Designing an antibody Fv against Encephalitozoon ECU07_0355

The target is the ECU07_0355 protein from Encephalitozoon: MPWYHIQDKKLKLTVRAKPNARNTSIREVTDTEVVVNISAPPADNKANKELVEFISKMLKVPKSLIKIVAGTTCAIKTVVIGTWEGSAGDLEAAVGEMLE

The starting Fv, with its heavy and light chains each numbered sequentially: VH: DVQLQESGPSLVKPSQTLSLTCSVTGDSVTSDNWSWIRKFPGNRLEYMGYVRVSGSTNYNPSLKSRISITRDTSKNQYYLDLNSVTTEDTATYYCANGAPGYWGQGTLVTVSA VL: DIVLTQSPATLSVTPGNSVSLSCRASQSVKKALHWYQQKSHESPRLLIKFRNLRASGIPSRFSGSGSGTDFTLSINSVETEDFGMYFCQQFKNGIMTFGGGTKLEIK

The predicted pose of the binder on its target:
């Protein structure tokens, strides 16, 4: 399973969240997941909110288009961007800009 | 499978416009970013630019005054126009998708008087 | 502009031996360094994304490492099909640049 899937302008990401990091950034890209450092603590949905904000900035899409559809309480999350006008190349470039 | 094929002249005179076509099969020209990349004698690769899914373009600043990349969705093609060529524009020209995993076979264009 | 400098320009190797190819960036590209192979009369082929992630169908004898400005492509037990050109590539700030290439040839 690759770390992303684009179909019909929907983008699905497989994210491994690492809360309580010094800075919010992309730590690593693997075959199956993108590993994201999140500075917020895991408590009170703060890490999930910060993850959505980070993805919104990285992809330049509104937060309202970004939804964690699985794994909201798990380290591994499925995130869907409801309308993604970019390509796989745009995604990879955006991820590259945010790599630690 | 995405396939890309370059077409156009193999010989262009200095000061003319180099015009190339990339025919795309296996994907829509509106579903990806589509690039032009060239390889000079001596094996140096140069990114020239791409057209985005949105239709907007991104060009190498060194070429920005001379380059145009456009597309035709009805033919599923995209195009390179490079104005005012010199012998230094002699290269093998490739079309490619934007994250380049798929490349055309390349077409050698010689600029010679 | 980020300049990618590859060394050596040419590397001669006997099949079965291992080699390392270097790519140095003029400024940090963090982990976003990619590798391509181009054999004679073929189009470039993606080998490795993000310095160490092999593309689909790439044999495990290819591996990559590095971060920041210094990157290495390693080929363990070179096979005859591996001879050709190798390029590193980066795409920081929407500007794609390639290294000058390393030619891998039979000794």
């Amino acid at each position: 399973m690759p770390w992303y899937h684009i179909q019909d302008k929907k983008l699905k990401l497989t994210v491994r969240a690492k809360p309580n990091a010094r800075n919010t950034s992309i730590r690593e890209v693997t075959d199956t997941e993108v590993v994201v450092n999140i500075s917020a603590p895991p408590a009170d949905n703060k890490a999930n909110k910060e993850l959505v904000e980070f993805i919104s900035k990285m992809l330049k899409v509104p937060k309202s288009l970004i939804k964690i559809v699985a794994g909201t309480t798990c380290a591994i999350k499925t995130v869907v961007i409801g309308t993604w006008e970019g390509s796989a190349g745009d995604l990879e470039a955006a991820v590259g800009e945010m790599l630690e | 499978d995405v396939q890309l094929q370059e077409s156009g002249p193999s010989l262009v005179k200095p000061s003319q416009t180099l015009s190339l076509t990339c025919s795309v099969t296996g994907d829509s020209v509106t579903s990806d970013n589509w690039s032009w990349i060239r390889k000079f004698p001596g094996n140096r690769l140069e990114y020239m630019g791409y057209v985005r899914v949105s239709g907007s373009t991104n060009y190498n600043p060194s070429l920005k005054s001379r380059i145009s990349i456009t597309r035709d969705t009805s033919k599923n093609q995209y195009y390179l126009d490079l104005n005012s060529v010199t012998t230094e524009d002699t290269a093998t020209y490739y079309c490619a998708n934007g994250a380049p995993g798929y490349w055309g076979q390349g077409t050698l264009v010689t600029v010679s008087a | 502009d980020i300049v990618l400098t590859q060394s050596p320009a040419t590397l001669s190797v006997t099949p079965g031996n291992s080699v390392s190819l270097s790519c140095r960036a003029s400024q940090s590209v963090k982990k976003a360094l990619h590798w391509y192979q181009q054999k004679s009369h073929e189009s470039p082929r993606l080998l490795i994304k993000f310095r160490n992630l092999r593309a689909s169908g790439i044999p495990s004898r290819f591996s990559g490492s590095g971060s920041g400005t210094d990157f290495t492509l390693s080929i363990n037990s070179v096979e005859t099909e591996d001879f050709g050109m190798y390029f590193c590539q980066q795409f920081k700030n929407g500007i794609m640049t390639f290294g000058g290439g390393t030619k891998l040839e039979i000794k």

All structures and outcomes here come from computation, and none is measured by experiment.

Do heavy N33->R, light K49->R and light L53->P together damage binding to the target?

Result: They do; predicted binding suffers. In the starting design, heavy N33 in CDR-H1 hydrogen-bonds to target S87 and D90, light K49 in the framework forms a salt bridge with target E92, and light L53 in CDR-L2 rests against target T30 and D31. The mutant cannot be placed reliably on the target, so its contacts are unknown. The arginines add bulk and proline restricts the backbone, but no single edit can be blamed. The starting design remains the parent sequence, the best so far and the base for each new mutant.

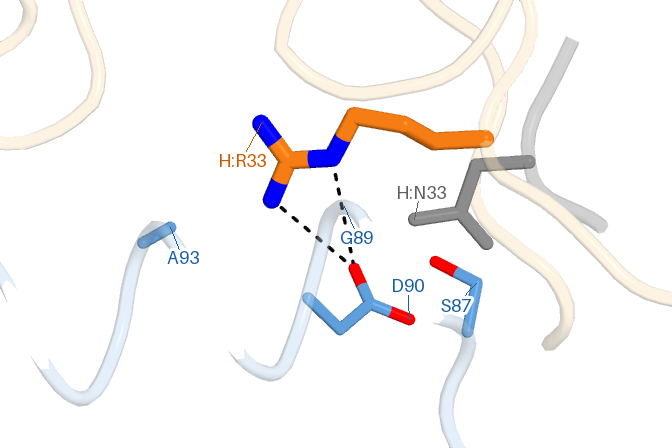
Heavy N33->R is shown near target S87, G89, D90 and A93, with the old side chain in gray, the new one in orange and the target's residues in blue. The close-ups each come from a single predicted structure, whose polar contacts are dashed; only those that persist from model to model count as bonds in the text.

Which binds more tightly, the parent sequence or a mutant with heavy V53->Y and light N93->K?

Result: The parent sequence is predicted to. Heavy V53 in CDR-H2 only grazes the target loop from E85 to S87, while light N93 in CDR-L3 hydrogen-bonds through its backbone to target E97. A lysine near that glutamate might seem attractive, as might a larger ring beside the loop, yet the pair yields no trustworthy model of the complex. Neither edit is kept.

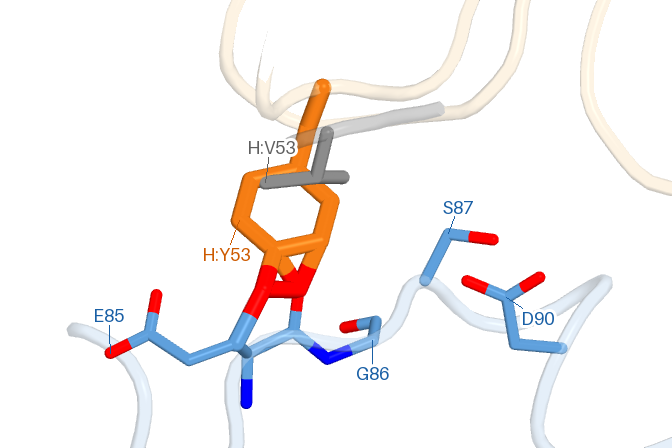
Heavy V53->Y is shown with target E85, G86, S87 and D90.

Light A32->M with light N93->Y: good idea or bad idea for binding?

Result: Bad idea; computed binding drops. Light A32 in CDR-L1 lies against target G96, a helix position with no side chain, and light N93 holds the neighboring target E97. Both replacements are much larger and may crowd this close approach, although the mutant's placement is too uncertain to show it. The parent sequence stands.

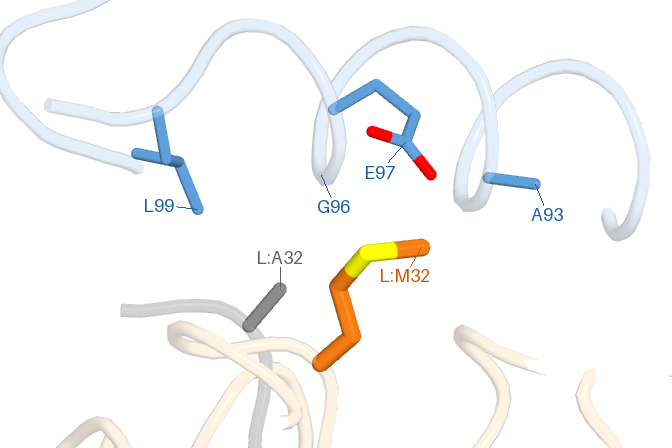
Light A32->M is shown with target A93, G96, E97 and L99.

Does light N93->H on its own reduce binding to the target?

Result: Yes, it greatly reduces predicted binding. This one edit is enough to leave the Fv without a dependable position on the target, and it is discarded. Because light N93 bonds to target E97 through its backbone, the contact alone does not explain the loss. One possibility is that asparagine, which readily adopts unusual backbone angles, supports the shape of CDR-L3.

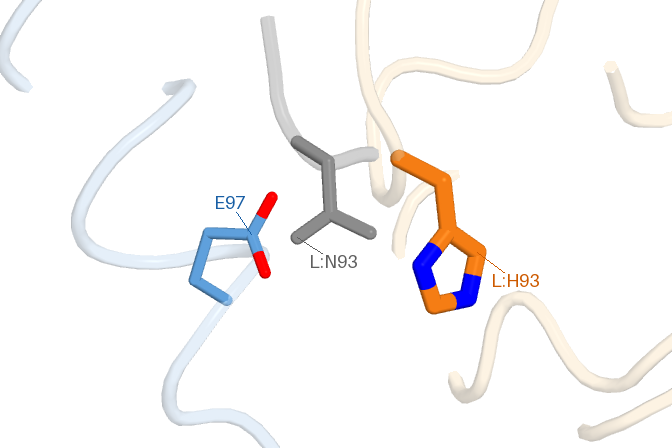
Light N93->H is shown beside target E97, with the mutant laid onto the pose of the parent sequence.

Does the heavy G98->R mutant represent an improvement in binding?

Result: Yes, a predicted improvement. Heavy G98 in CDR-H3 has no side chain and makes only glancing contact with target G89. Arginine reaches out to form a salt bridge with target D90, and pairing a long, positive side chain with that acid is the likely source of the gain. This mutant becomes the parent sequence.

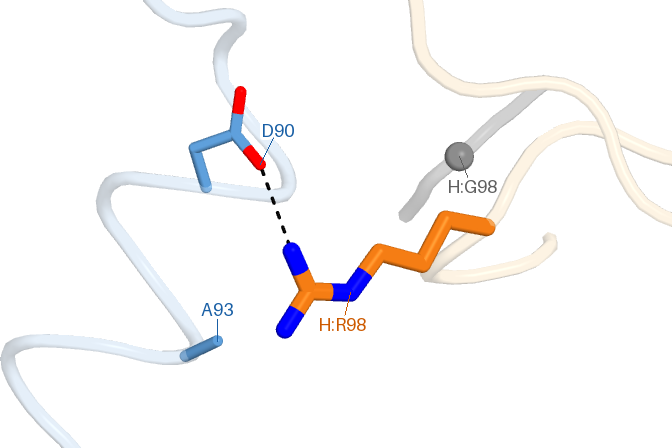
Heavy G98->R is shown with target D90 and A93.

What's the binding verdict on heavy D32->R with light N93->Q?

Result: Unfavorable, with much weaker binding expected. Heavy D32 in CDR-H1 hydrogen-bonds to target S87, and arginine both reverses its charge and lengthens it. Glutamine keeps the amide of light N93, beside target E97, but adds a carbon. No convincing bound arrangement emerges, so the two effects cannot be separated, and both edits are dropped.

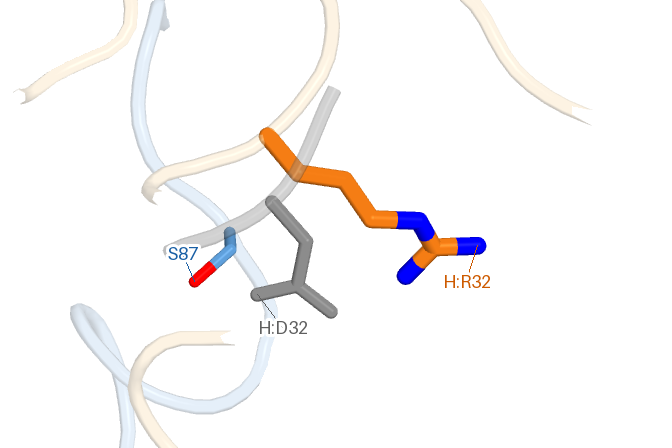
Heavy D32->R is shown beside target S87.

Is binding damaged by heavy R52->H together with light A32->N?

Result: It isn't; modelled binding improves greatly. Heavy R52 in CDR-H2 has no lasting contact with the target, whereas the shorter histidine just reaches target D90. Light N32 sits against target G96 as the alanine does, adding a compact polar group. Nearby, light N52 gains a hydrogen bond to target E28, and light F50 trades its contact with target V95 for one with G96. The gain may come from a subtle reseating of the interface, but neither edit can take the credit alone. Both enter the parent sequence.

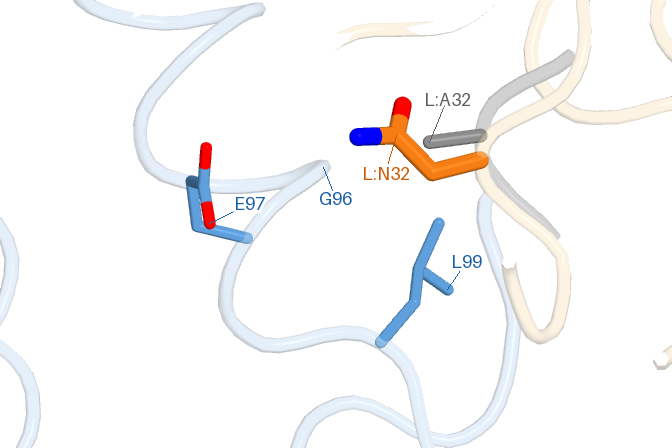
Light A32->N is shown with target G96, E97 and L99.

Compare the parent sequence with a mutant carrying heavy N33->D, heavy A99->T and heavy P100->L: which binds more tightly?

Result: The mutant, according to the prediction. Heavy N33 hydrogen-bonds to target D90 in the parent sequence, while heavy D33 bonds to target S87 instead and brings a negative charge close to that of D90, normally a penalty. In CDR-H3, heavy A99 touches target G89, whereas the larger threonine fits against target A88 and E92. Neither proline nor leucine at heavy 100 keeps a steady contact.

Around these edits, heavy H52 gains a hydrogen bond to target D90, heavy V53 settles against target S87, and heavy R98 meets target G89. Heavy D32 loses its bond to target S87, and light K31 and R51 lose salt bridges with target E28. A closer heavy-chain fit seems to outweigh the losses and the repulsion, though each edit's share is unknown. All three are carried forward.

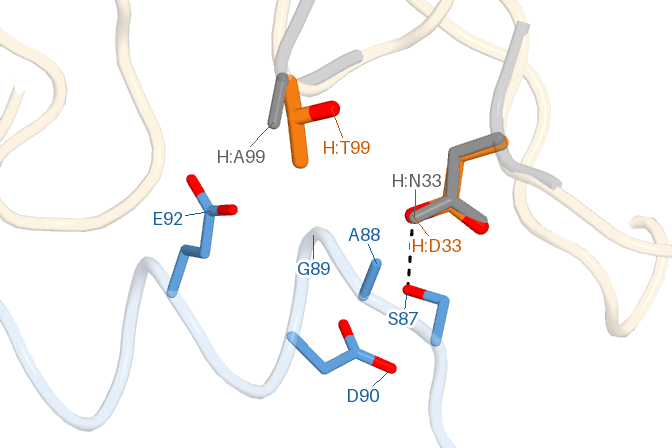
Heavy N33->D and heavy A99->T are shown with target S87, A88, G89, D90 and E92, with the old binder laid onto the new pose.

Is light K31->V a good idea or a bad idea for binding?

Result: A bad idea; predicted affinity falls. Light K31 in CDR-L1 hydrogen-bonds to the backbone of target R27 and E100 and lies along target L99 and E100. Valine, short and nonpolar, keeps only the L99 contact. Light F50 also loses touch with target V29, and light N93 loses its bond to target E97. Lysine's reach and amino group appear to tether this edge of the interface, and it stays in the parent sequence.

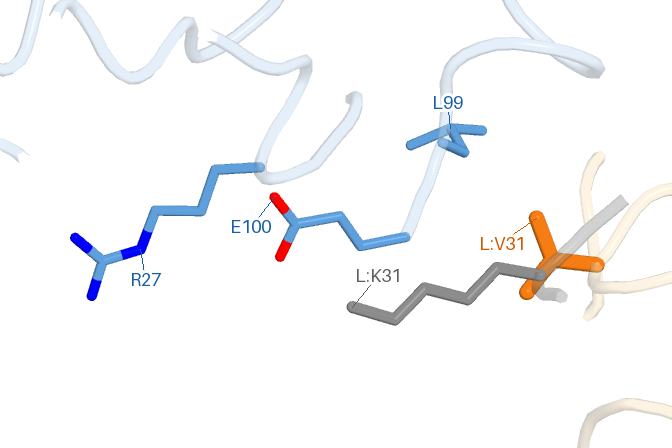
Light K31->V is shown with target R27, L99 and E100.

Does heavy R98->H reduce binding to the target?

Result: Yes, it reduces computed binding. Heavy R98 lies against target G89 and forms the salt bridge with target D90. Histidine, shorter and mostly uncharged, holds no consistent contact, and the bond from light N93 to target E97 also disappears. With glycine and histidine both faring worse than arginine, this position seems to need length and positive charge. Arginine is retained.

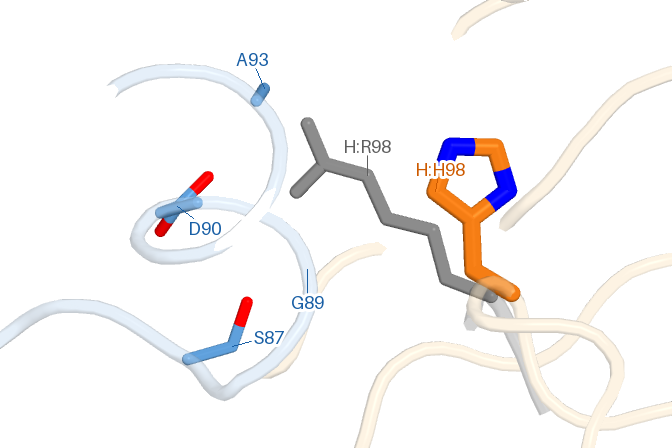
Heavy R98->H is shown with target S87, G89, D90 and A93.

Is the heavy T99->N mutant an improvement in binding?

Result: No; predicted binding is about the same. Threonine nestles against target A88 and E92. Asparagine stays against E92 and hydrogen-bonds both to it and to the backbone of A88. The new bonds may only repay the cost of taking polar groups out of water, which would explain why they bring no clear gain. The parent sequence keeps threonine.

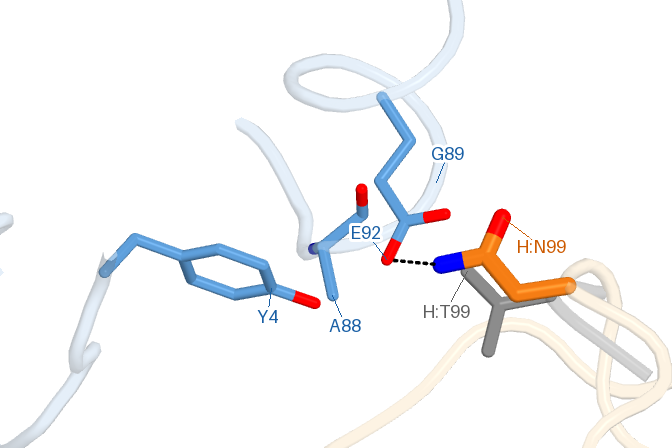
Heavy T99->N is shown with target Y4, A88, G89 and E92.

What's the verdict on combining heavy D33->Y, heavy H52->N and light K30->Y?

Result: Unfavorable, with far weaker modelled binding. Heavy D33 and H52 hydrogen-bond to target S87 and D90 respectively, while light K30 in CDR-L1 only brushes target E97 and L99. The mutant has no reliable docking position from which to read new contacts. A bulky ring at heavy 33 and a shorter partner for target D90 could disrupt that polar cluster, but the light edit may also contribute. None is kept.

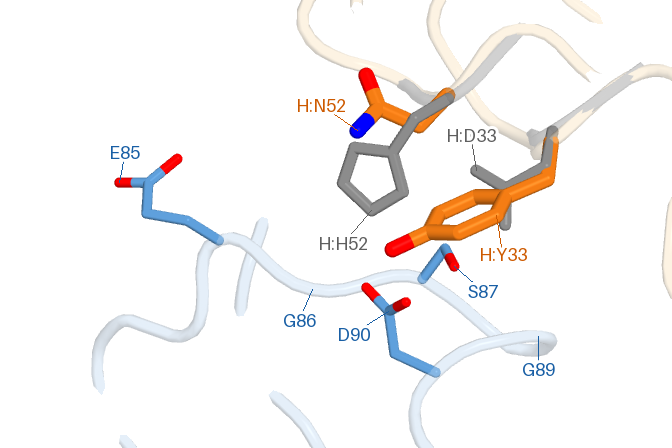
Heavy D33->Y and heavy H52->N are shown with target E85, G86, S87, G89 and D90, with the mutant laid onto the pose of the parent sequence.

Do heavy T99->W and light N32->K damage binding to the target?

Result: They do; predicted binding suffers badly. Where threonine meets target A88 and E92, tryptophan covers target G89, E92 and A93 and hydrogen-bonds to the G89 backbone. Lysine at light 32 gives up asparagine's contact with target G96 for a salt bridge with target E97. These contacts look useful, but the Fv shifts, separating light K31 from the backbone of target R27, light F50 from target V29 and light L53 from target T30. Added bulk against the helix probably pushes the light chain out of place. The parent sequence is unchanged.

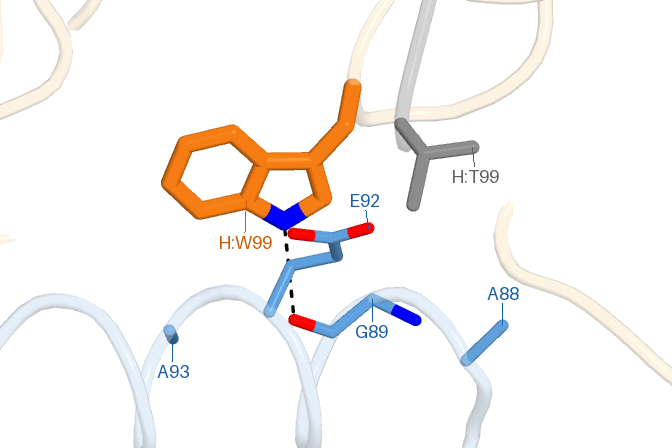
Heavy T99->W is shown with target A88, G89, E92 and A93.

Which holds the target more tightly, a mutant with heavy D33->S, light K49->N and light F91->W, or the parent sequence?

Result: The parent sequence, by a wide predicted margin. Serine at heavy 33 removes the like charge beside target D90 and bonds to that residue in place of target S87. However, light N49 scarcely reaches target E92, so the salt bridge is gone. In CDR-L3, light F91 touches target E92 and A93, while tryptophan keeps only A93. Heavy D32 regains target S87 as heavy V53 loses it, heavy T99 slides from target A88 to G89, and heavy R98 leaves G89. A looser hold on target E92 is a plausible cause, though it is not isolated. The edits are set aside.

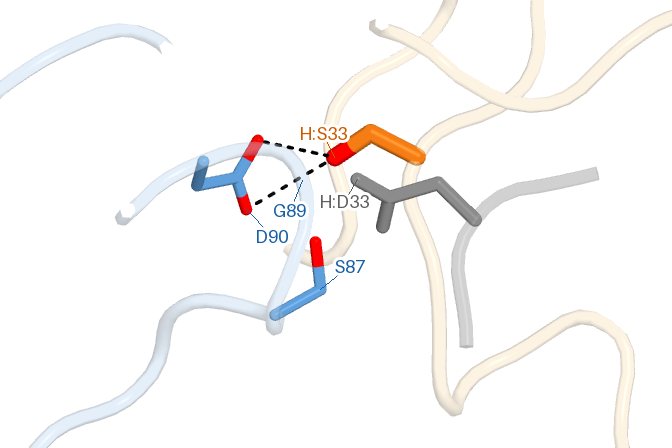
Heavy D33->S is shown with target S87, G89 and D90.

Light F50->A with light L53->I: good idea or bad idea?

Result: Bad idea; expected binding drops sharply. The ring of light F50 in CDR-L2 spans target V29, E92, G96 and L99, bridging a strand and the helix, and alanine has no stable contact with any of them. Isoleucine at light 53 touches target V29 and T30 rather than T30 and D31. Light K31 also stops lying against target L99 and E100, and heavy T99 loses target A88. Removing the ring likely leaves a gap, although the isoleucine may share the blame. Neither edit is adopted.

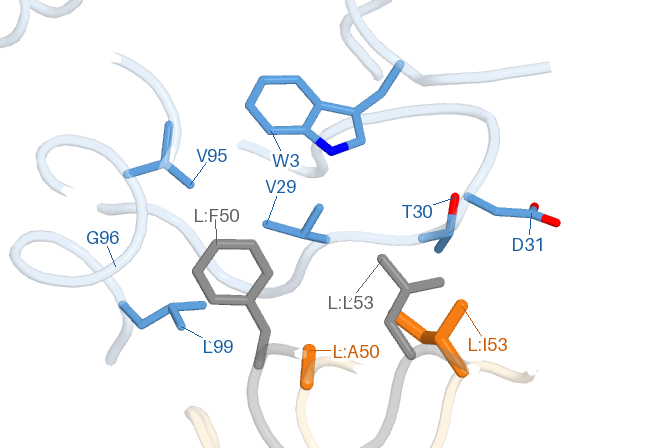
Light F50->A and light L53->I are shown with target W3, V29, T30, D31, V95, G96 and L99.

Does light K31->P reduce binding to the target?

Result: Yes, it reduces predicted binding. Like valine, proline keeps the contact with target L99 but loses the contact with target E100 and the hydrogen bonds to the backbone of target R27 and E100. The shared pattern suggests that the missing lysine matters more than proline's rigidity. The parent sequence keeps light K31.

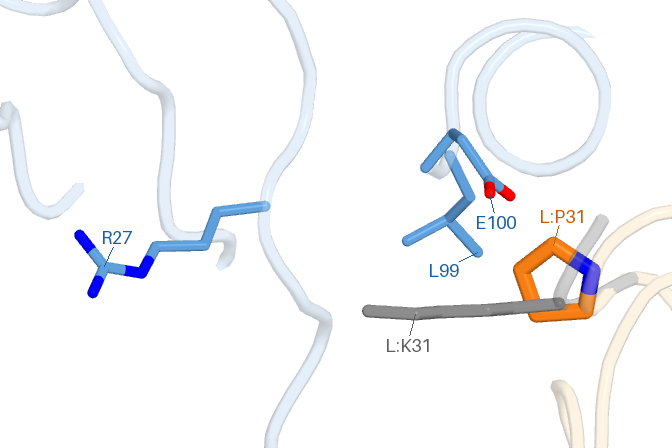
Light K31->P is shown with target R27, L99 and E100.

The best design overall carries heavy N33->D, R52->H, G98->R, A99->T and P100->L, together with light A32->N. It is predicted to bind far better than the starting Fv, and its interface is modelled with confidence.

Its sequence is: VH: DVQLQESGPSLVKPSQTLSLTCSVTGDSVTSDDWSWIRKFPGNRLEYMGYVHVSGSTNYNPSLKSRISITRDTSKNQYYLDLNSVTTEDTATYYCANRTLGYWGQGTLVTVSA VL: DIVLTQSPATLSVTPGNSVSLSCRASQSVKKNLHWYQQKSHESPRLLIKFRNLRASGIPSRFSGSGSGTDFTLSINSVETEDFGMYFCQQFKNGIMTFGGGTKLEIK

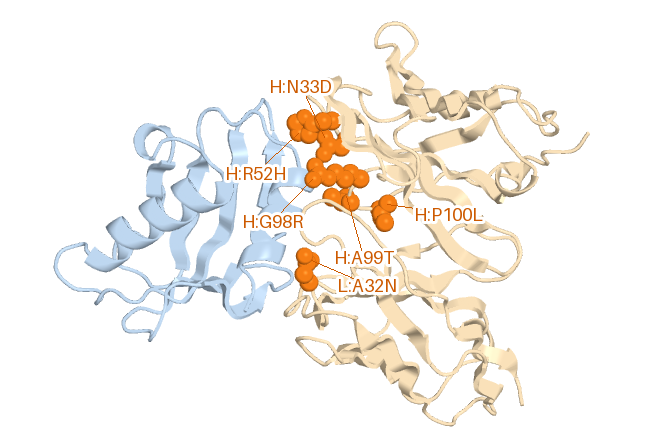
The whole final complex is shown with the target in pale blue, the binder in pale orange and the side chains that differ from the start as orange spheres.

So what does this target want from a binder? The predictions favor one that follows the target from S87 along the helix to E100 and also reaches the stretch from R27 to D31. On the heavy chain, the clearest preference is a long, positive arginine at 98 to pair with target D90. Around it, they favor modest hydrogen-bonding side chains at heavy 33 and 52 for target S87 and D90, though aspartate and histidine are supported there only in combination with other edits. Heavy V53 rests on target S87, and heavy 99 accepts threonine or asparagine beside target A88 and E92.

On the light chain, the predictions favor lysine at 31 to reach the target backbone and asparagine at 93 beside target E97, both backed by single edits. Combined edits point to a compact residue at light 32 against target G96, lysine at light 49 for target E92, phenylalanines at light 50 and 91 along the helix, and leucine at light 53 against target T30 and D31. They disfavor replacing light N93, shortening light K31 or heavy R98 and, less certainly, removing the light F50 ring or placing bulky side chains at heavy 33, heavy 99 or light 32, even where that bulk makes new contacts.